Interviewer: What is the target?

Designer: A DRBM domain-containing protein from Pleocyemata, or possibly one domain of it. The site spans a helical face from F82 to G91, strand residues including K68 to K73, and a loop running out to A103.

Interviewer: The target sequence is: MKAESNFPFQSTEPVKVPNPAKQVPEGAASMHPVMVLHQMKPGLLYNTNQTTRDNKSFFTVTADIDGKEFSGKGTNVKKAKFFLANTAILGLYGVESTFEISA

The starting nanobody, numbered sequentially along the chain like the target, is: EVQLVESGGGLVQAGGSLRLFCAASGFTVSEYNMAWLRQAPGKRREWVALITIGGNTHYADSVKDRFTISRDNAKNTVSLQMNSLKPEDTAIYFCARDFSGGYGLWGQGTQVTVSS

Predicted starting complex, target first:
């Protein structure tokens, strides 16, 4: 019973200093993660795949960024892409997103 | 039914080590980005470690080189090895799937207390 409703993630703690080679946008934590990722990597290519398990369809979006593969999975492509970008900006740039999308 | 159950917490002296485990049911851990987060009393929940679907690992600066996230796909678990523990590591530790904003699946957490 303790799924998504008990995850009050709000962070105002500063992320680590942005990468000197390319600066993270000011206010990145409150921006849509896909927008942050696109600003850092213009023209990034995504691959989308659909899988079915237990009669349910899921979408997986993948991207290779700086030689590292990032992926996201969701019930639609938009959510899968969101989770990919959220994970990527955290791992690559230290951005802990507070952006919320609707369920 | 999807669940995450954390275990392995306890009381440990500063400088000590502890290994946390996260057992997942209802989904396969290798198909999701998985993370450990922690929440100290009176503080906001903060990210600690991340393992991506592809197996790459990332850490918060405060725990880098002391903590190691890993997963065991055969047992469908994620673990966090915590070395050189400090009193500021005292917190409830949560295992999470797809954490972010208003989204995320996580368990009830396991308490880690580091005494000086």
């Amino acid at each position: 019973m303790k799924a998504e409703s008990n995850f009050p993630f709000q962070s105002t703690e500063p992320v680590k200093v942005p990468n000197p080679a390319k600066q993270v946008p000011e206010g990145a934590a409150s921006m849509h993660p896909v927008m942050v990722l696109h600003q850092m990597k213009p023209g990034l290519l995504y691959n989308t795949n659909q899988t079915t398990r237990d009669n349910k369809s899921f979408f997986t979006v993948t991207a290779d960024i700086d030689g590292k593969e990032f992926s996201g999975k969701g019930t639609n492509v938009k959510k899968a892409k969101f989770f990919l970008a959220n994970t990527a900006i955290l791992g690559l740039y230290g951005v802990e997103s507070t952006f919320e999308i609707s369920a | 039914e999807v669940q995450l159950v954390e275990s392995g917490g306890g009381l440990v002296q500063a400088g000590g080590s502890l290994r946390l485990f996260c057992a997942a049911s209802g989904f396969t851990v290798s198909e999701y980005n998985m993370a450990w987060l922690r929440q100290a009393p009176g503080k906001r929940r903060e990210w600690v470690a991340l393992i991506t679907i592809g197996g790459n690992t990332h850490y918060a600066d405060s725990v880098k080189d002391r903590f190691t996230i890993s997963r065991d796909n055969a047992k469908n678990t994620v673990s966090l090895q915590m070395n050189s523990l400090k009193p500021e590591d005292t917190a409830i530790y949560f295992c999470a799937r797809d954490f972010s904003g208003g989204y995320g699946l996580w368990g009830q957490g396991t308490q880690v207390t580091v005494s000086s």

How should we read the results?

Designer: Every structure, gain, loss and tie is a computational estimate, not a measurement. Mutations are always in the nanobody.

Interviewer: Is L50Y+T52Y+G101K predicted to bind worse than the starting design?

Designer: Yes, far worse. In CDR2, L50 rests against the target's T87 and T52 against its F70, while G101 in CDR3 only grazes the target's loop. The variant has no reliable pose. The tyrosines may crowd the interface, but no mutation is isolated.

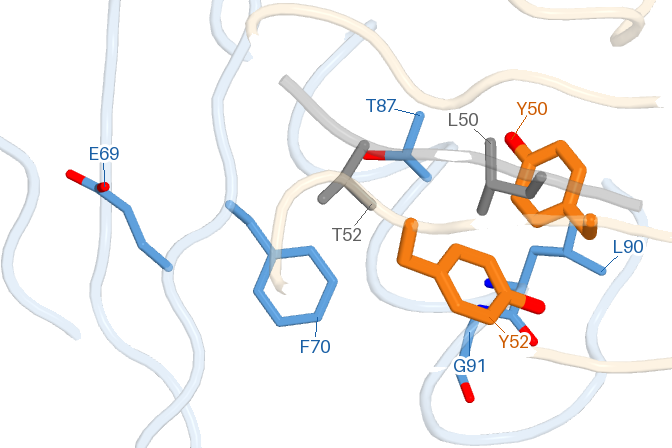
T52Y and L50Y near target F70, T87 and L90, with old side chains gray, new ones orange and target residues blue. In every panel, a dashed line is a polar contact in that particular model; the discussion ignores those that don't recur across predictions.

Interviewer: What's the likely effect of N33D?

Designer: Likely a large loss in binding, with no dependable pose. N33, in CDR1, hydrogen-bonds to the target's S71 backbone and T87, linking strand and helix. Aspartate is similar in size but charged and without a side-chain hydrogen-bond donor, either of which could explain it.

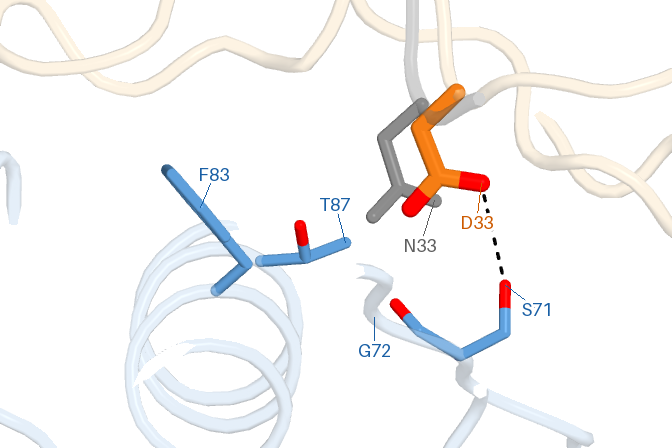
N33D with target S71, G72, F83 and T87.

Interviewer: How would you characterise the impact of F99Y on the bound state?

Designer: Its predicted stability is essentially unaltered. This CDR3 residue keeps its backbone hydrogen bond to the target's N86 but stops packing against L90. The extra hydroxyl seems tolerated without helping, so we keep phenylalanine.

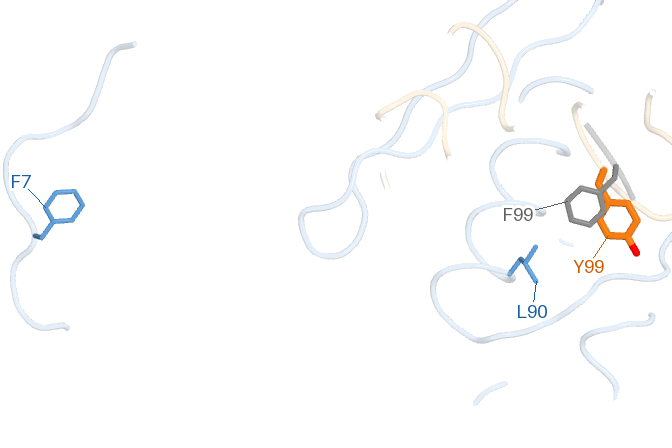
F99Y with target F7 and L90.

Interviewer: Does L50T+H58S weaken the interaction?

Designer: Yes, greatly, in the prediction. L50 sits against the target's T87, and H58, also in CDR2, touches its F70 and G91 and hydrogen-bonds to the G91 backbone. No trustworthy pose remains. Shortening both side chains may leave that surface poorly filled.

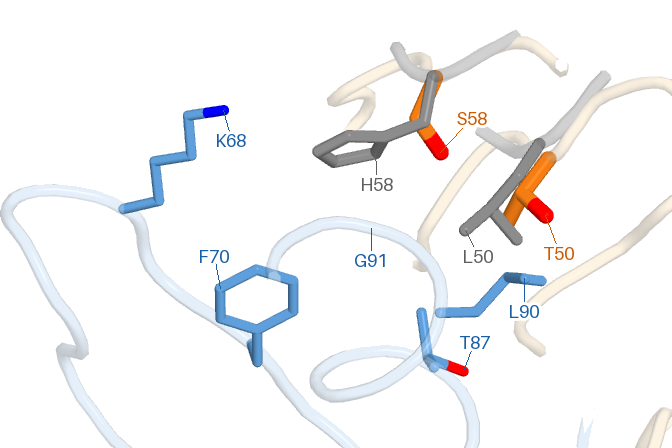
H58S and L50T with target F70, T87 and G91.

Interviewer: Which should bind more tightly, L50R+G101S or the best design so far?

Designer: The best design so far, by a wide predicted margin; the variant's placement is uncertain. G101 has little contact to lose, whereas arginine brings a long, charged chain to where L50 meets the target's T87. I suspect the arginine, though serine could also alter CDR3.

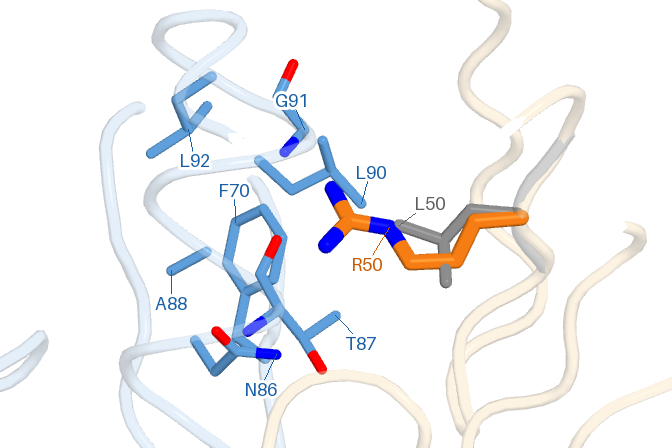
L50R, laid onto the earlier design's pose, near target F70, T87 and L90.

Interviewer: Is E31Q+D98E expected to be a worse binder?

Designer: Yes, much worse, and it finds no convincing pose. Glutamine removes the charge behind the salt bridge from E31, in CDR1, to the target's K73. Glutamate lengthens D98, in CDR3, which lies against the target's F83. Either modest-looking change could be responsible.

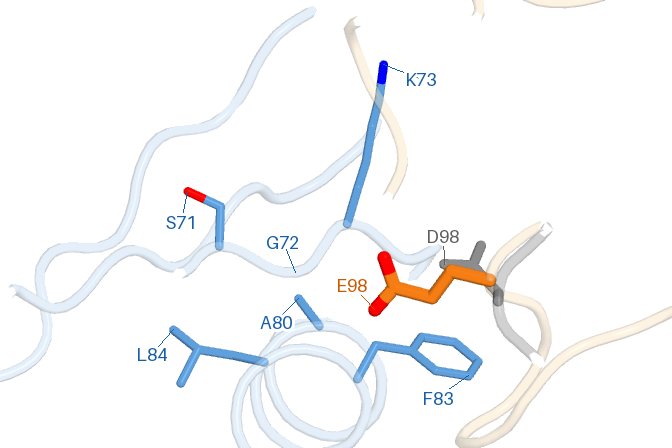
D98E, laid onto the earlier design's pose, near target K73 and F83.

Interviewer: What would G102K+Y103N probably do?

Designer: Probably improve binding, and it becomes the best design so far. G102 in CDR3 hardly reaches the target's E100, but lysine lies along it and forms a salt bridge. N103 trades tyrosine's packing on the target's F83 and I101 for a hydrogen bond to the I101 backbone. Both plausibly suit this acidic loop, but they share the credit.

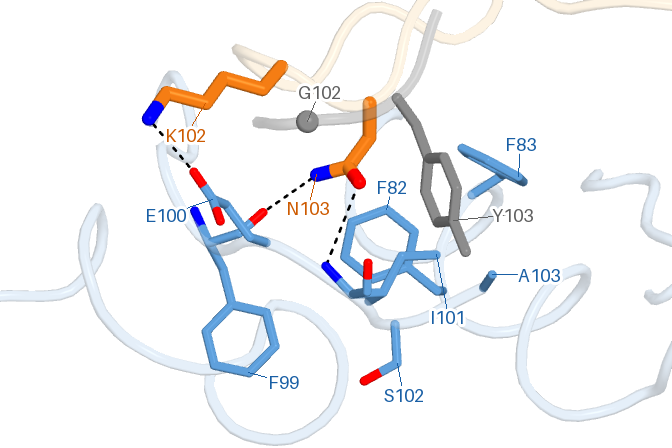
Y103N and G102K with target F83, E100 and I101.

Interviewer: What happens to the bound state with Y32E+I53Y?

Designer: It is predicted to be strongly destabilised, with no clear pose. Y32 in CDR1 only brushes the target's K73, and I53 in CDR2 packs against its S71. Glutamate might seem a good partner for that lysine, but any benefit is hidden, perhaps because tyrosine is too bulky against the strand.

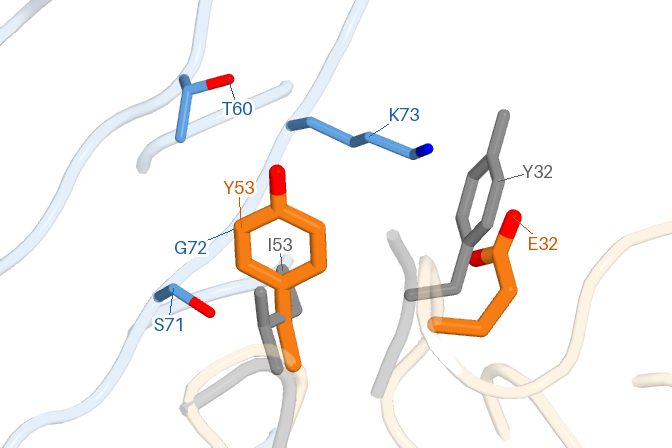
I53Y and Y32E with target S71, G72 and K73.

Interviewer: Does Y32I+L50W loosen the modelled interaction?

Designer: Yes, severely, and the pose becomes unreliable. Y32 contributes little direct contact, while tryptophan is far larger than the leucine against the target's T87. Every variant changing L50 so far fares badly, suggesting a snug fit, although each carries another mutation.

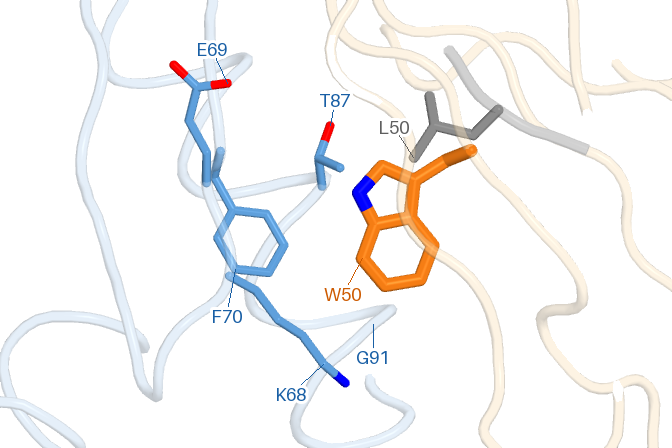
L50W with target F70, T87 and G91.

Interviewer: Compare Y32F with the best design so far: which binds more tightly?

Designer: Neither; they look equivalent in the prediction. Tyrosine just skims the target's K73, and phenylalanine makes no lasting contact. The hydroxyl appears dispensable, but with nothing gained, Y32 stays.

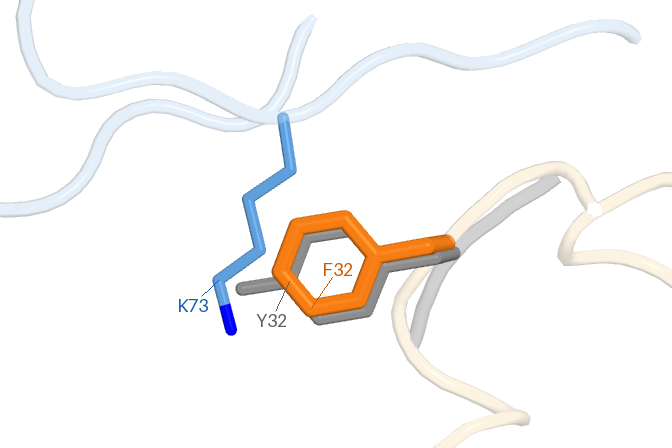
Y32F with target K73.

Interviewer: Is H58N+S100F worse at binding?

Designer: Yes, it is predicted to be worse. N58 keeps the contact and hydrogen bond with the target's G91 but loses histidine's packing on K68 and F70. In CDR3, F100 touches the target's N86, where serine touches F82. The nanobody's W47, N56 and F99 also lose hydrogen bonds, to the target's E96, E69 and N86 respectively, so the disturbance seems to spread.

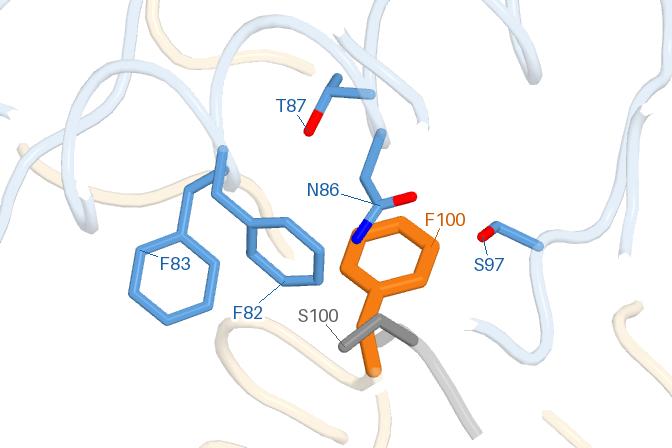
S100F with target F82, F83 and N86.

Interviewer: What's the likely effect of N33D+N103D?

Designer: Likely a steep drop in binding, without a credible pose. N103 hydrogen-bonds to the target's I101 backbone, and N33 to its S71 and T87. N33D alone is already very damaging, so we learn little about aspartate at 103.

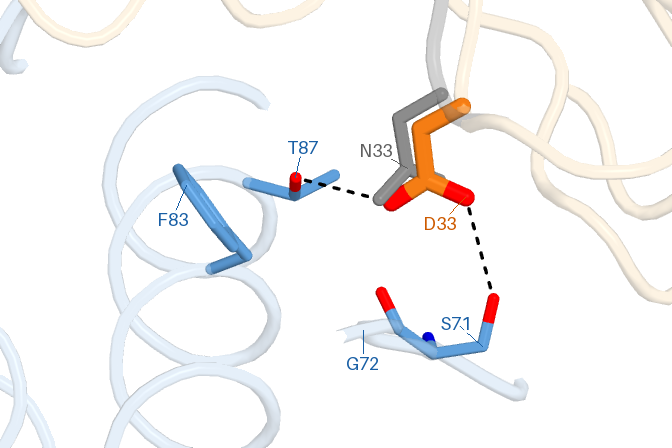
N33D beside target S71, F83 and T87.

Interviewer: How does Y32T+F99M affect the bound state?

Designer: The prediction has it destabilised. T32 gives up the faint contact with the target's K73. M99 packs on the target's T87 and L90 but lacks phenylalanine's backbone bond to N86. The framework's W47 gains contact with the target's G91 yet loses its bond to E96, and the nanobody's E31 loses its salt bridge to K73. Those polar losses may outweigh the added packing.

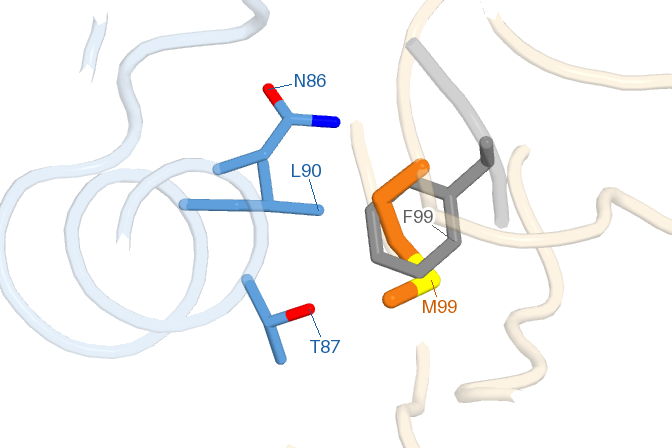
F99M with target N86, T87 and L90.

Interviewer: Does I53V+G101P weaken the interaction?

Designer: No, it is predicted to tighten, and both mutations carry forward. Valine still packs on the target's S71. Glycine barely meets the target's S97, whereas proline rests on its E100 and may stiffen CDR3. The nanobody's S100 gains a hydrogen bond to that glutamate, and Y32 settles against the target's K73. Against that, the nanobody's N56 and F99 lose hydrogen bonds and H58 leaves the target's F70. Neither mutation can claim the gain alone.

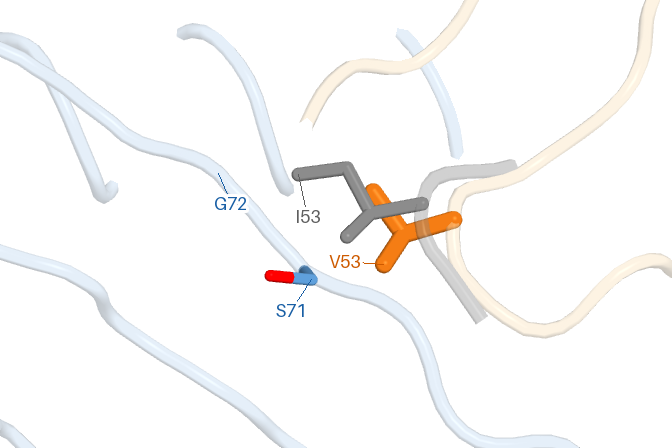
I53V with target S71 and G72.

Interviewer: Which is the tighter binder, N33F+F99Y or the best design so far?

Designer: The best design so far is predicted to be much tighter; the variant has no settled pose. F99 now packs on the target's N86 and L90, and tyrosine was neutral there earlier. That points to N33F, whose large ring cannot make asparagine's hydrogen bonds to the target's S71 and T87.

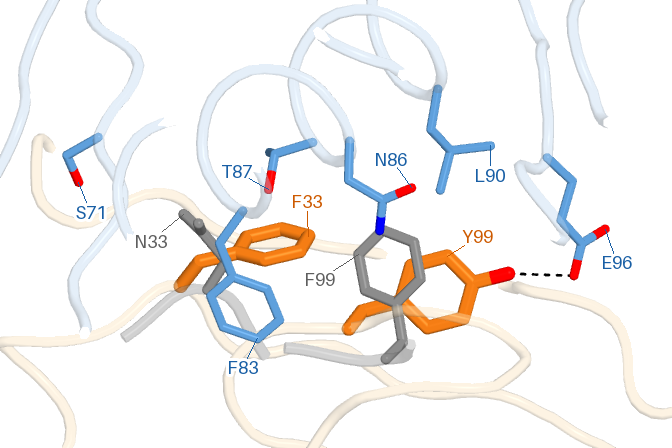
F99Y and N33F with target S71, N86, T87 and L90.

Interviewer: Is E31R+D98S+F99D a poorer binder?

Designer: Yes, far poorer by prediction, with no believable pose. E31 now forms salt bridges with the target's R53 and K73, which arginine would be expected to repel. Serine shrinks the side chain against the target's F83, and aspartate puts a charge beside its hydrophobic L90. Any of these could hurt.

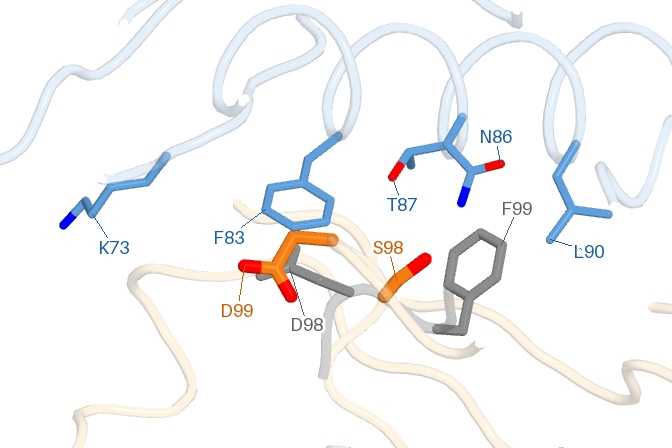
F99D and D98S, laid onto the earlier design's pose, near target F83, N86 and L90.

Interviewer: What should we expect from N56R?

Designer: A predicted gain in binding, so it joins the best design so far. N56 in CDR2 scarcely reaches the target's K68 and E69. Arginine packs along K68 and hydrogen-bonds to the E69 backbone. This mutation stands alone, so the credit is its own, and its longer reach probably explains the gain.

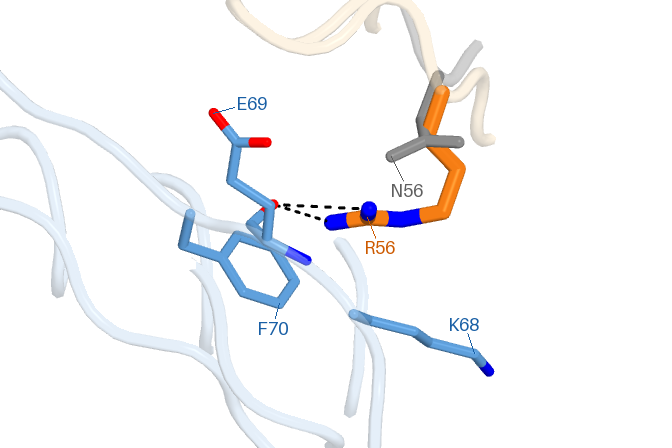
N56R with target K68, E69 and F70.

Interviewer: How would you characterise the impact of Y32R+F99L+N103V on the bound state?

Designer: It is stabilised in the prediction, and we keep these mutations. R32 loses tyrosine's packing on the target's K73. L99 retains contact with the target's T87 and L90 and restores the backbone bond to N86. V103 gives up hydrogen bonds to the target's E100 and I101, keeps contact with F83 and adds A103, nonpolar partners that suit valine.

The pose also shifts. The nanobody's E31 pairs with the target's R53 instead of K73, N33 gains a bond to the target's F83 backbone, and framework R45 forms a salt bridge with the target's E96. Meanwhile W47 loses its bond to that glutamate, and R56 leaves the target's K68. With so much moving, I can't single out a cause.

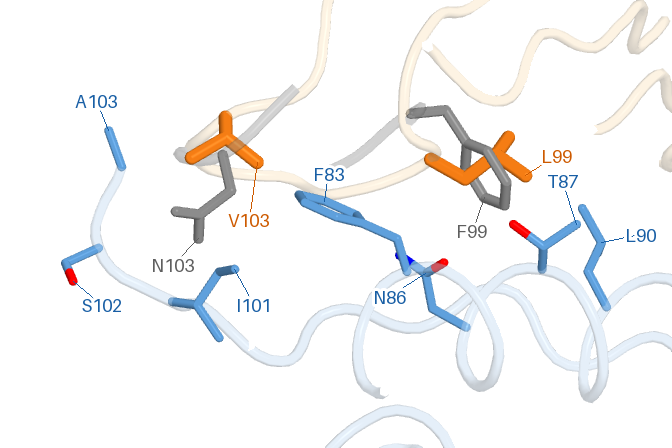
N103V and F99L with target F83, T87, L90 and A103.

Interviewer: Which design is best overall?

Designer: That one, carrying Y32R+I53V+N56R+F99L+G101P+G102K+Y103V relative to the start. It is predicted to bind far better, with a confidently modelled interface. Its sequence is: EVQLVESGGGLVQAGGSLRLFCAASGFTVSERNMAWLRQAPGKRREWVALITVGGRTHYADSVKDRFTISRDNAKNTVSLQMNSLKPEDTAIYFCARDLSPKVGLWGQGTQVTVSS

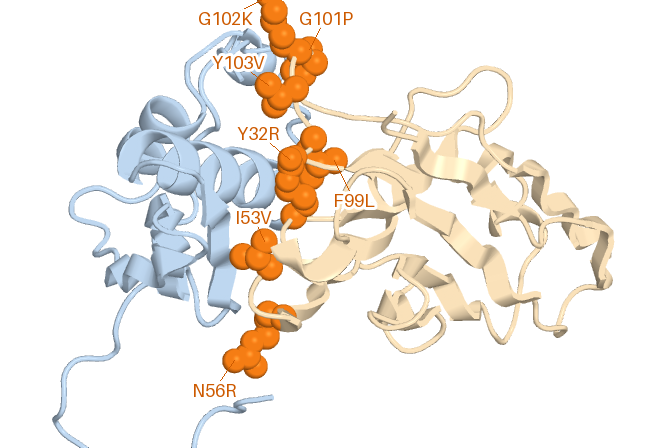
The whole final complex, with the target pale blue, the nanobody pale orange and side chains that differ from the start as orange spheres.

Interviewer: So what does this target want from a binder?

Designer: The predictions favor asparagine at nanobody position 33, hydrogen-bonding to both strand and helix, with medium-sized hydrophobic side chains around the helix: L50 on the target's T87, L99 on T87 and L90, and V103 on F83. The nanobody's W47, D98 and S100 complete that cover.

Along the target's strand, they favor compact T52 and V53, the ring of H58, and a long R56, which ends up salt-bridged to the target's E69. At the edges, they favor complementary charge: the nanobody's E31 near the target's R53 and K73, R45 by E96, and K102 by E100, with P101 against the same loop. Position 32 seems to need no direct contact.

The clearest thing to avoid is aspartate at 33. On weaker evidence, from combined mutations, the predictions also discourage replacing L50, putting large rings at 33, 52, 53 or 100, shortening H58, altering D98, removing the negative charge at 31 or adding one at 99.